# Substitutions in a minibinder against a GspE N-terminal domain protein

Target, a type II secretion system protein GspE N-terminal domain-containing protein from Planctomycetota: MGVRLGELMVHKGLLSEDERNAILEAQLESGRPFGLLAEQMFGVSPRDVEQIWAEQFAELAEKIDPCTSSAAPEALACIERRQAWQFRTVPMRFEGSELVIATDAASLPRAMRFVGWRIARPCRFVLADPDALSMALQTYYPMAGLDSRTLAELTRDVSR

Starting binder, 63 residues: SRPVRELRDAFLQYMRAGIGDARKVLATSTDGKARREAAERLASLQDFEGRFLPQIELPLARS

Predicted complex (target, then binder):
Amino acid sequence: MGVRLGELMVHKGLLSEDERNAILEAQLESGRPFGLLAEQMFGVSPRDVEQIWAEQFAELAEKIDPCTSSAAPEALACIERRQAWQFRTVPMRFEGSELVIATDAASLPRAMRFVGWRIARPCRFVLADPDALSMALQTYYPMAGLDSRTLAELTRDVSR
Amino acid sequence: SRPVRELRDAFLQYMRAGIGDARKVLATSTDGKARREAAERLASLQDFEGRFLPQIELPLARS
């Protein structure tokens, strides 16, 4: 686990390869978490460490097309319309006790923080293409003041 | 989901070790600057832990 975190930090320019190797050595001696050692030894900010953790979660998330998968009403009811749009999350279904939530890669770090505060259930994120996620949001959480048909018509002719 | 659980567990270990370090400084240091930095760090880590991952574990505690 620390090897993957360190690789991402080097890729993002937060550490040099030599600094990563020094942290790995210190980790073997102390058993302390890689991210904490990066902060203590080389001054990596805690916010940057948080972002790298979120990026790792994004890499591991399985993929879904929420436009071709029906969302269950009981899953949709776990959050409010405003929250779904603000955090770009669509709860799709329960698998046992686990709530499966669709989001996109750009939204995942913020969605994870939101779910941690809002939903007292085991959750698993699945990633959707941003356009497919937007269509699912319009379908399941239509915007206030517009119905989903009207909004879809307004956005249907988006050519650039 | 098992790789996500493993990543979550490693993340929680990081958060809890950082929280423990900050608490140790607050409990043992008389240096005002070090104490202020530790208090800010503690608040940031607890906020991040509270927002990010404990809610994914929380249903076990509620059942």

The site is mostly helical. Binder helix 1 runs from the target's F57 and L60, past W53, to P33 and R32. Helix 2 meets target E39, P46, M112, R113 and W117. All structures and binding effects here come from computation, and none has been measured.

## Round 1: R62L

R62, near the end of binder helix 2, has no stable contact with the target. Leucine here is predicted to be harmless but no improvement. It finds no partner either, and the starting design is kept.

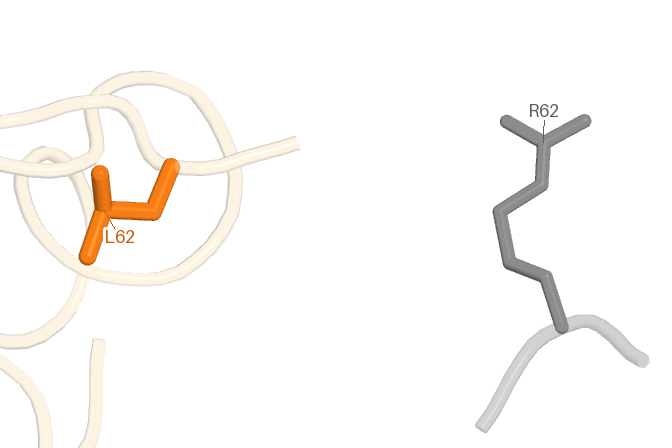
R62L with the old binder overlaid on the new pose, old side chain gray and new orange; target residues, blue in the close-ups, are too distant to appear here. In every panel, a dashed line is a polar contact in that particular model; the text counts only contacts that most of the models share.

## Round 2: F11L

In binder helix 1, F11 rests against target W53. Replacing it with leucine is computed to be strongly favorable, and the substitution is carried forward. L11 still touches W53, but the pose shifts: binder F48 and F52 now reach W53 too, while binder R51 trades target W117 for M112. The smaller side chain probably lets helix 2 settle around the tryptophan.

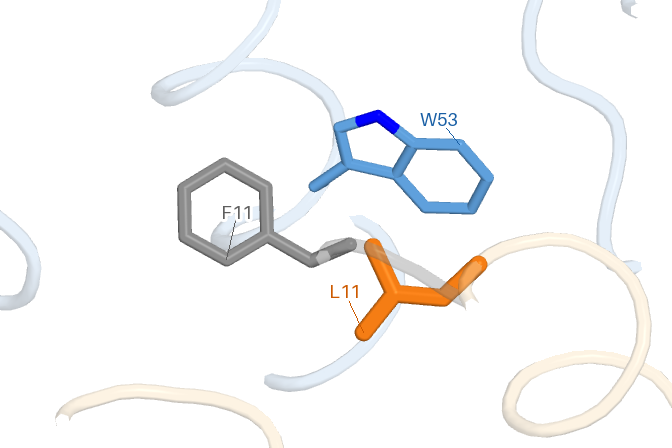
F11L beside target W53.

## Round 3: F52L

F52 in binder helix 2 covers target W53, A54, F57 and M112. Leucine is expected to hurt relative to the best design so far, so F52 stays. L52 retains only M112, and binder L58 loses target R124. In this setting, leucine seems to sit too far from the rest of the hydrophobic patch.

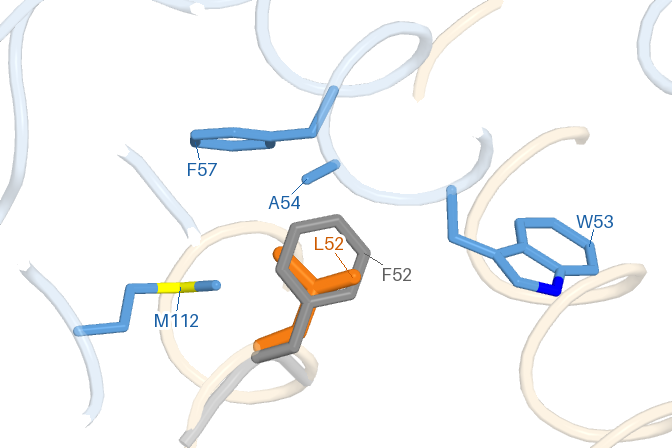
F52L with target W53, A54, F57 and M112.

## Round 4: A10F

A10 in binder helix 1 lies against target W53. Phenylalanine is predicted to be very harmful and is dropped. The ring makes no lasting contact, and the pose moves, separating binder Y14 from target W53 and binder L7 from target L60. There is probably too little room for it.

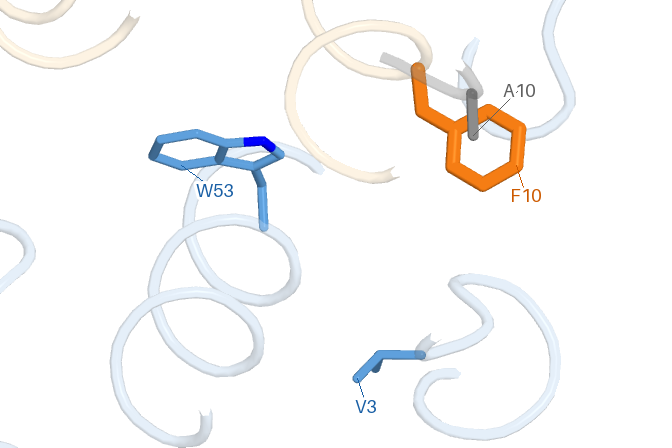
A10F near target V3 and W53.

## Round 5: F52W

Binder F52 again starts against target W53, A54, F57 and M112. Tryptophan is computed to be favorable and joins L11 in the best design so far. It keeps those contacts and hydrogen-bonds to target E50, which also gains a salt bridge from binder R51. The indole likely suits a greasy patch with an acidic rim because it offers both a broad face and an NH donor.

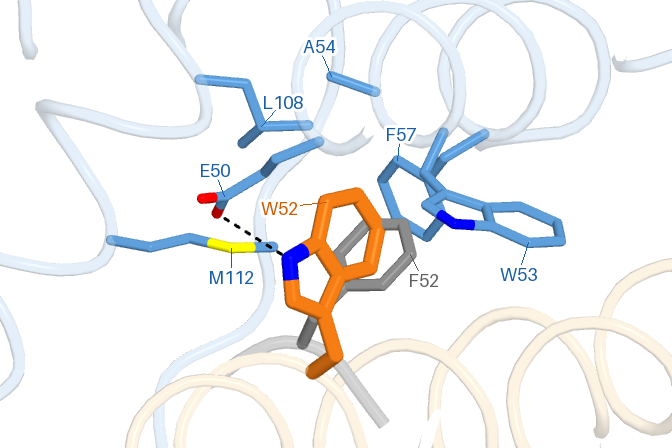
F52W with target E50, W53, A54, F57, L108 and M112.

## Round 6: L11F

Binder L11 touches target W53. Restoring phenylalanine, now alongside W52, is expected to hurt badly, so leucine remains. F11 still meets W53, but the pose shifts, and binder W52 loses target E50 while binder R51 loses M112. As round 2 suggested, a ring here appears to hold helix 2 out of place.

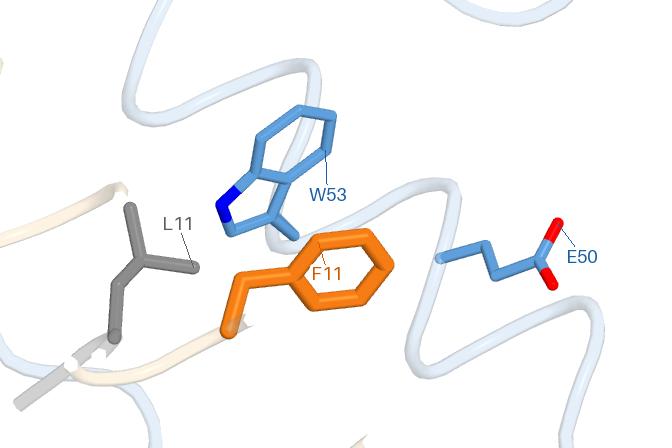
L11F beside target E50 and W53.

## Round 7: A17V

A17 in binder helix 1 touches P33 in a target loop. Valine is predicted to be neutral and is not adopted. It adds a contact with target L36, while binder R62 loses one with target R124. The added hydrophobic surface seems to count for little here.

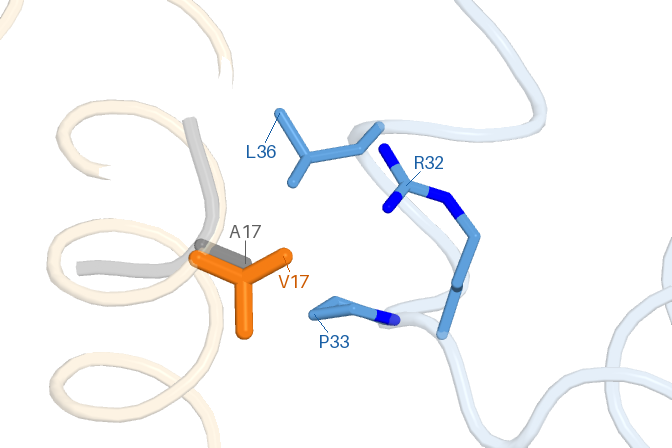
A17V with target R32, P33 and L36.

## Round 8: R41L

R41 in binder helix 2 forms a salt bridge with target E39 and leans on P46. Leucine is computed to be highly unfavorable, and arginine stays. The variant cannot be placed on the target reliably, so its contacts are unknown. Losing the charge pair is a plausible cause.

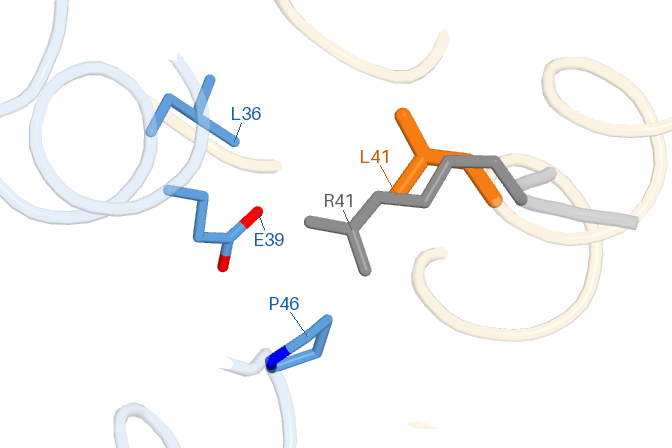
R41L overlaid on the earlier design's pose, with target L36, E39 and P46.

## Round 9: W52M

Binder W52 hydrogen-bonds to target E50 and covers W53, A54, F57 and M112. The prediction for methionine is that it is very harmful, and it is discarded. M52 holds A54, F57 and M112 but loses E50 and W53. A flexible chain may fill this patch poorly in the current design.

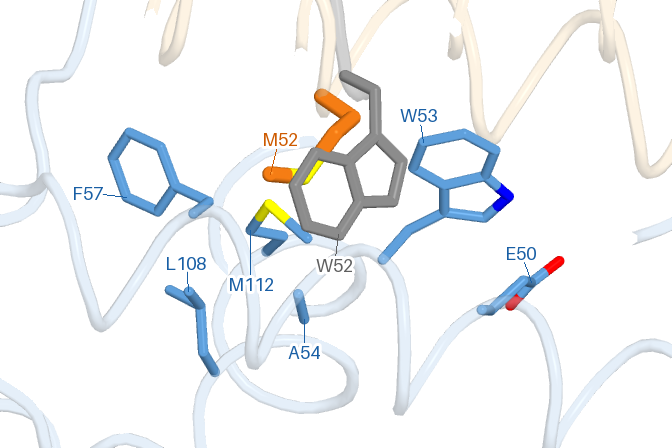
W52M with target E50, W53, A54, F57, L108 and M112.

## Round 10: R41Q

Binder R41 still pairs with target E39 and touches P46. Glutamine is expected to hurt a great deal, so R41 is retained. Q41 only grazes target L36; elsewhere, binder F48 loses target W53 and binder W52 loses E50. Together with round 8, this suggests that the position needs arginine's charge and reach, and that polarity alone is insufficient.

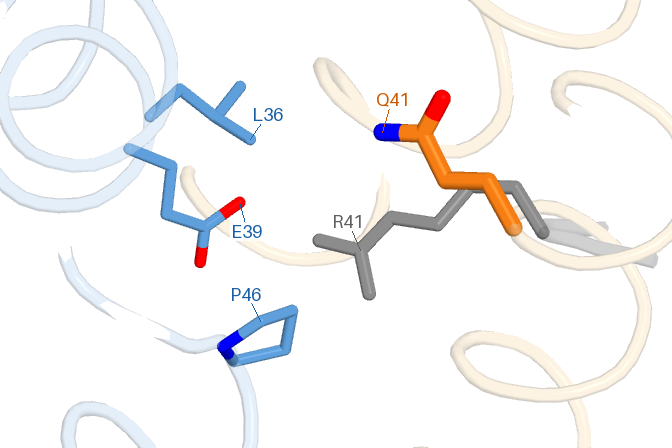
R41Q with target L36, E39 and P46.

## Round 11: R51L

R51 in binder helix 2 makes a salt bridge with target E50 and lies along M112 and R113, close to the latter's positive charge. Leucine is computed to be strongly unfavorable and is not kept. It preserves the M112 and R113 contacts but cannot pair with E50, a loss that apparently outweighs any relief from repulsion.

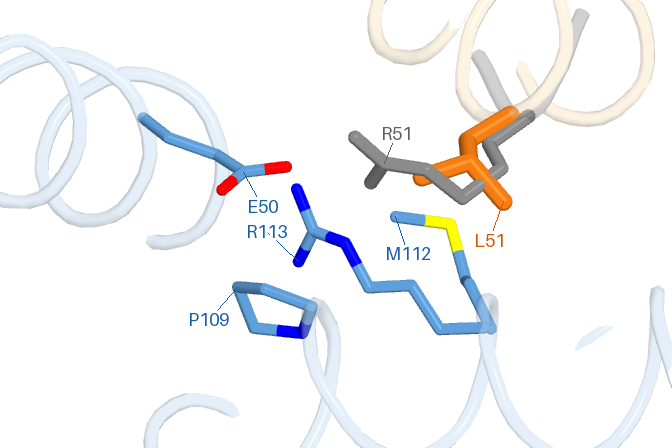
R51L with target E50, P109, M112 and R113.

## Round 12: R51W

Tryptophan next replaces binder R51, the neighbor of target E50, M112 and R113. This is predicted to be very harmful, leaving the best design so far unchanged. W51 touches M112, R113 and G116 but has no salt bridge. Extra bulk seems a poor replacement for charge while W52 is present.

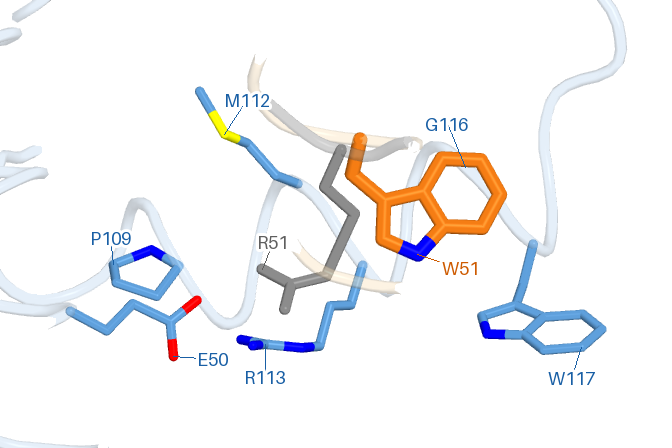
R51W with target E50, P109, M112, R113, G116 and W117.

## Round 13: P59L

P59, late in binder helix 2, touches target F57. Leucine is expected to help and is carried forward with L11 and W52. It extends to target L60 and A61, and binder R62 gains a salt bridge with target E62. Binder W52 exchanges target W53 for L108. Leucine probably covers more hydrophobic surface, and removing proline may steady the helix.

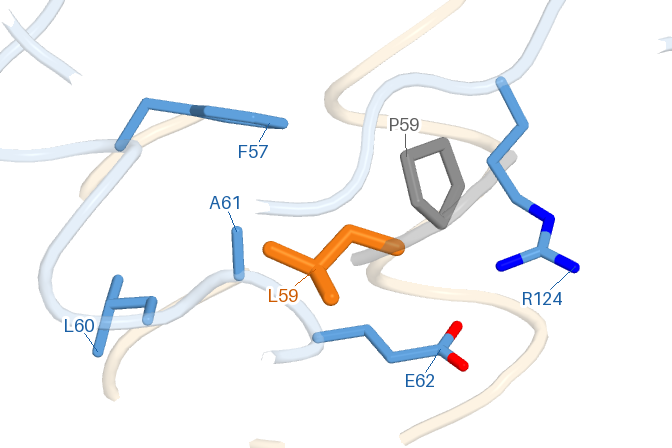
P59L with target F57, L60, A61, E62 and R124.

## Round 14: W52L

Binder W52 now hydrogen-bonds to target E50 and contacts A54, F57, L108 and M112. Leucine is computed to be favorable and enters the best design so far. L52 touches target W53, F57 and M112, though both W52's hydrogen bond and binder R51's salt bridge to E50 disappear.

In round 3, L52 reached only M112, and the two variants differ solely by P59L. L59 may therefore seat helix 2 so that leucine fits the patch, making the E50 interactions dispensable.

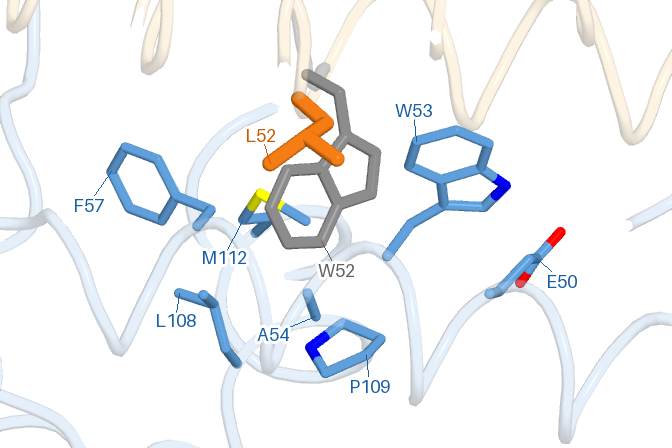
W52L with target E50, W53, A54, F57, L108, P109 and M112.

## Round 15: R62T

Binder R62 now forms salt bridges with target E62 and E95 and lies against the like-charged R124. Threonine is predicted to be harmless, with no gain, so R62 stays. T62 has no persistent contact, suggesting that these peripheral attractions are weak or offset by repulsion.

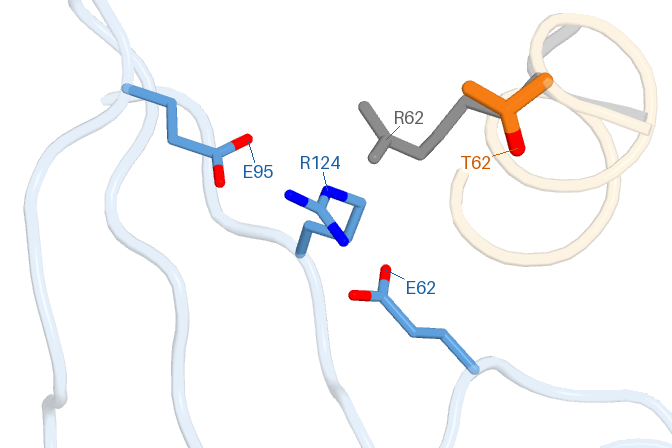
R62T with target E62, E95 and R124.

## Round 16: R62K

Lysine is tried in place of binder R62, which contacts target E62, E95 and R124. It is expected neither to help nor to hurt and is not adopted. K62 remains beside R124 without the salt bridges, further evidence that they contribute little.

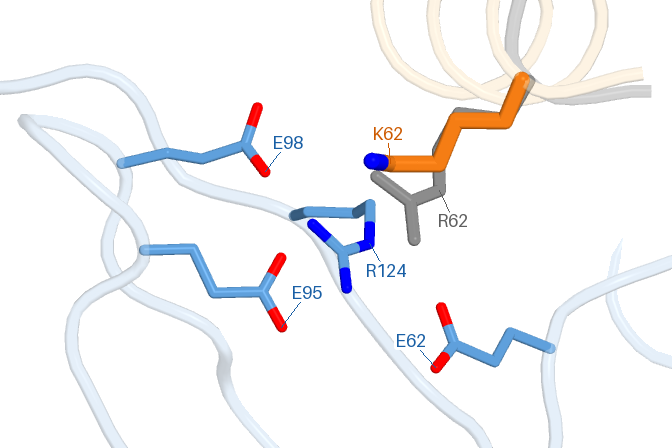
R62K with target E62, E95, E98 and R124.

## Round 17: A17Y

Binder A17 touches only target P33. The computed effect of tyrosine is negligible, and alanine is kept. Y17 spreads across target R32, P33 and L36, while binder R51 loses target G116. As with valine, more contact here brings no predicted gain.

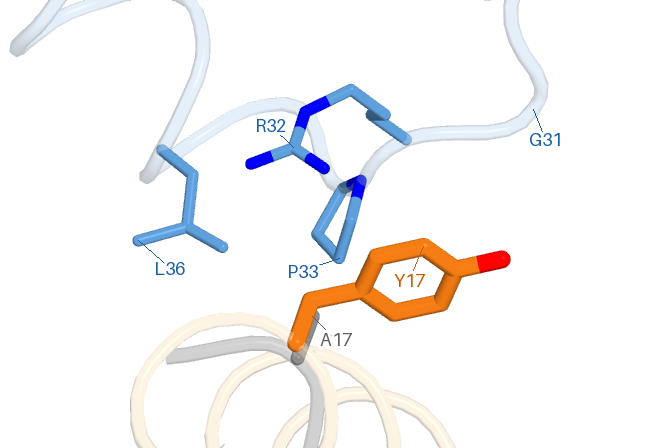
A17Y with target G31, R32, P33 and L36.

## Round 18: Y14F

Y14 in binder helix 1 nestles among target P33, G35, L36, V49 and W53 and hydrogen-bonds to E39. Phenylalanine is predicted to be harmless without improving the design, so Y14 stays. F14 loses the hydrogen bond but keeps the packing, implying that the ring matters more than the hydroxyl.

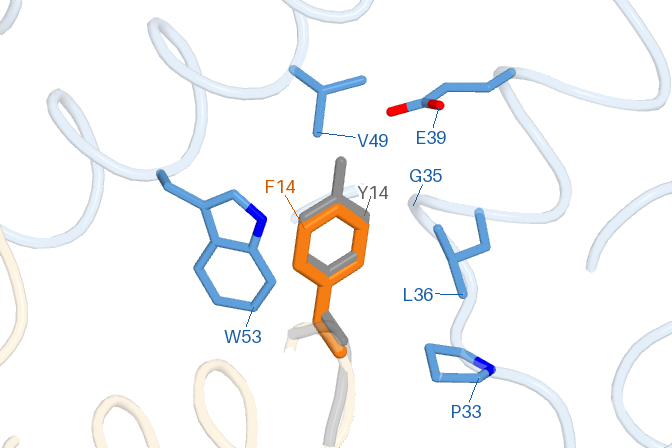
Y14F with target P33, G35, L36, E39, V49 and W53.

## The final design

The best design overall comes from round 14 and carries F11L+F52L+P59L relative to the start. Together these are computed to be strongly favorable, and the interface is modelled with confidence.

Final sequence: SRPVRELRDALLQYMRAGIGDARKVLATSTDGKARREAAERLASLQDFEGRLLPQIELLLARS

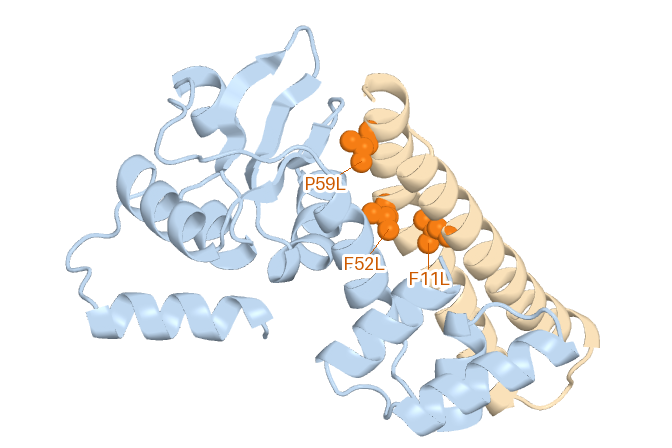
The final complex, with the target pale blue, the binder pale orange and side chains that differ from the start as orange spheres.

## What this target wants from a binder

The predictions favor close hydrophobic packing around target W53, F57, L60 and M112. On binder helix 1, that means a small residue at 10 and leucine at 11, avoiding phenylalanine at either. Either aromatic ring tried at 14 serves. Binder L7 and F48 also line this surface, though neither was varied.

On helix 2, the predictions favor leucine at both 52 and 59. These positions are best chosen together: with proline at 59, tryptophan is preferred at 52, and leucine and methionine fare poorly.

Arginine is favored at binder 41, opposite target E39, and uncharged replacements are best avoided. The same holds at 51, although it was tested only while paired with target E50. Binder positions 17 and 62 tolerate varied side chains, and extra contacts there bring no predicted benefit.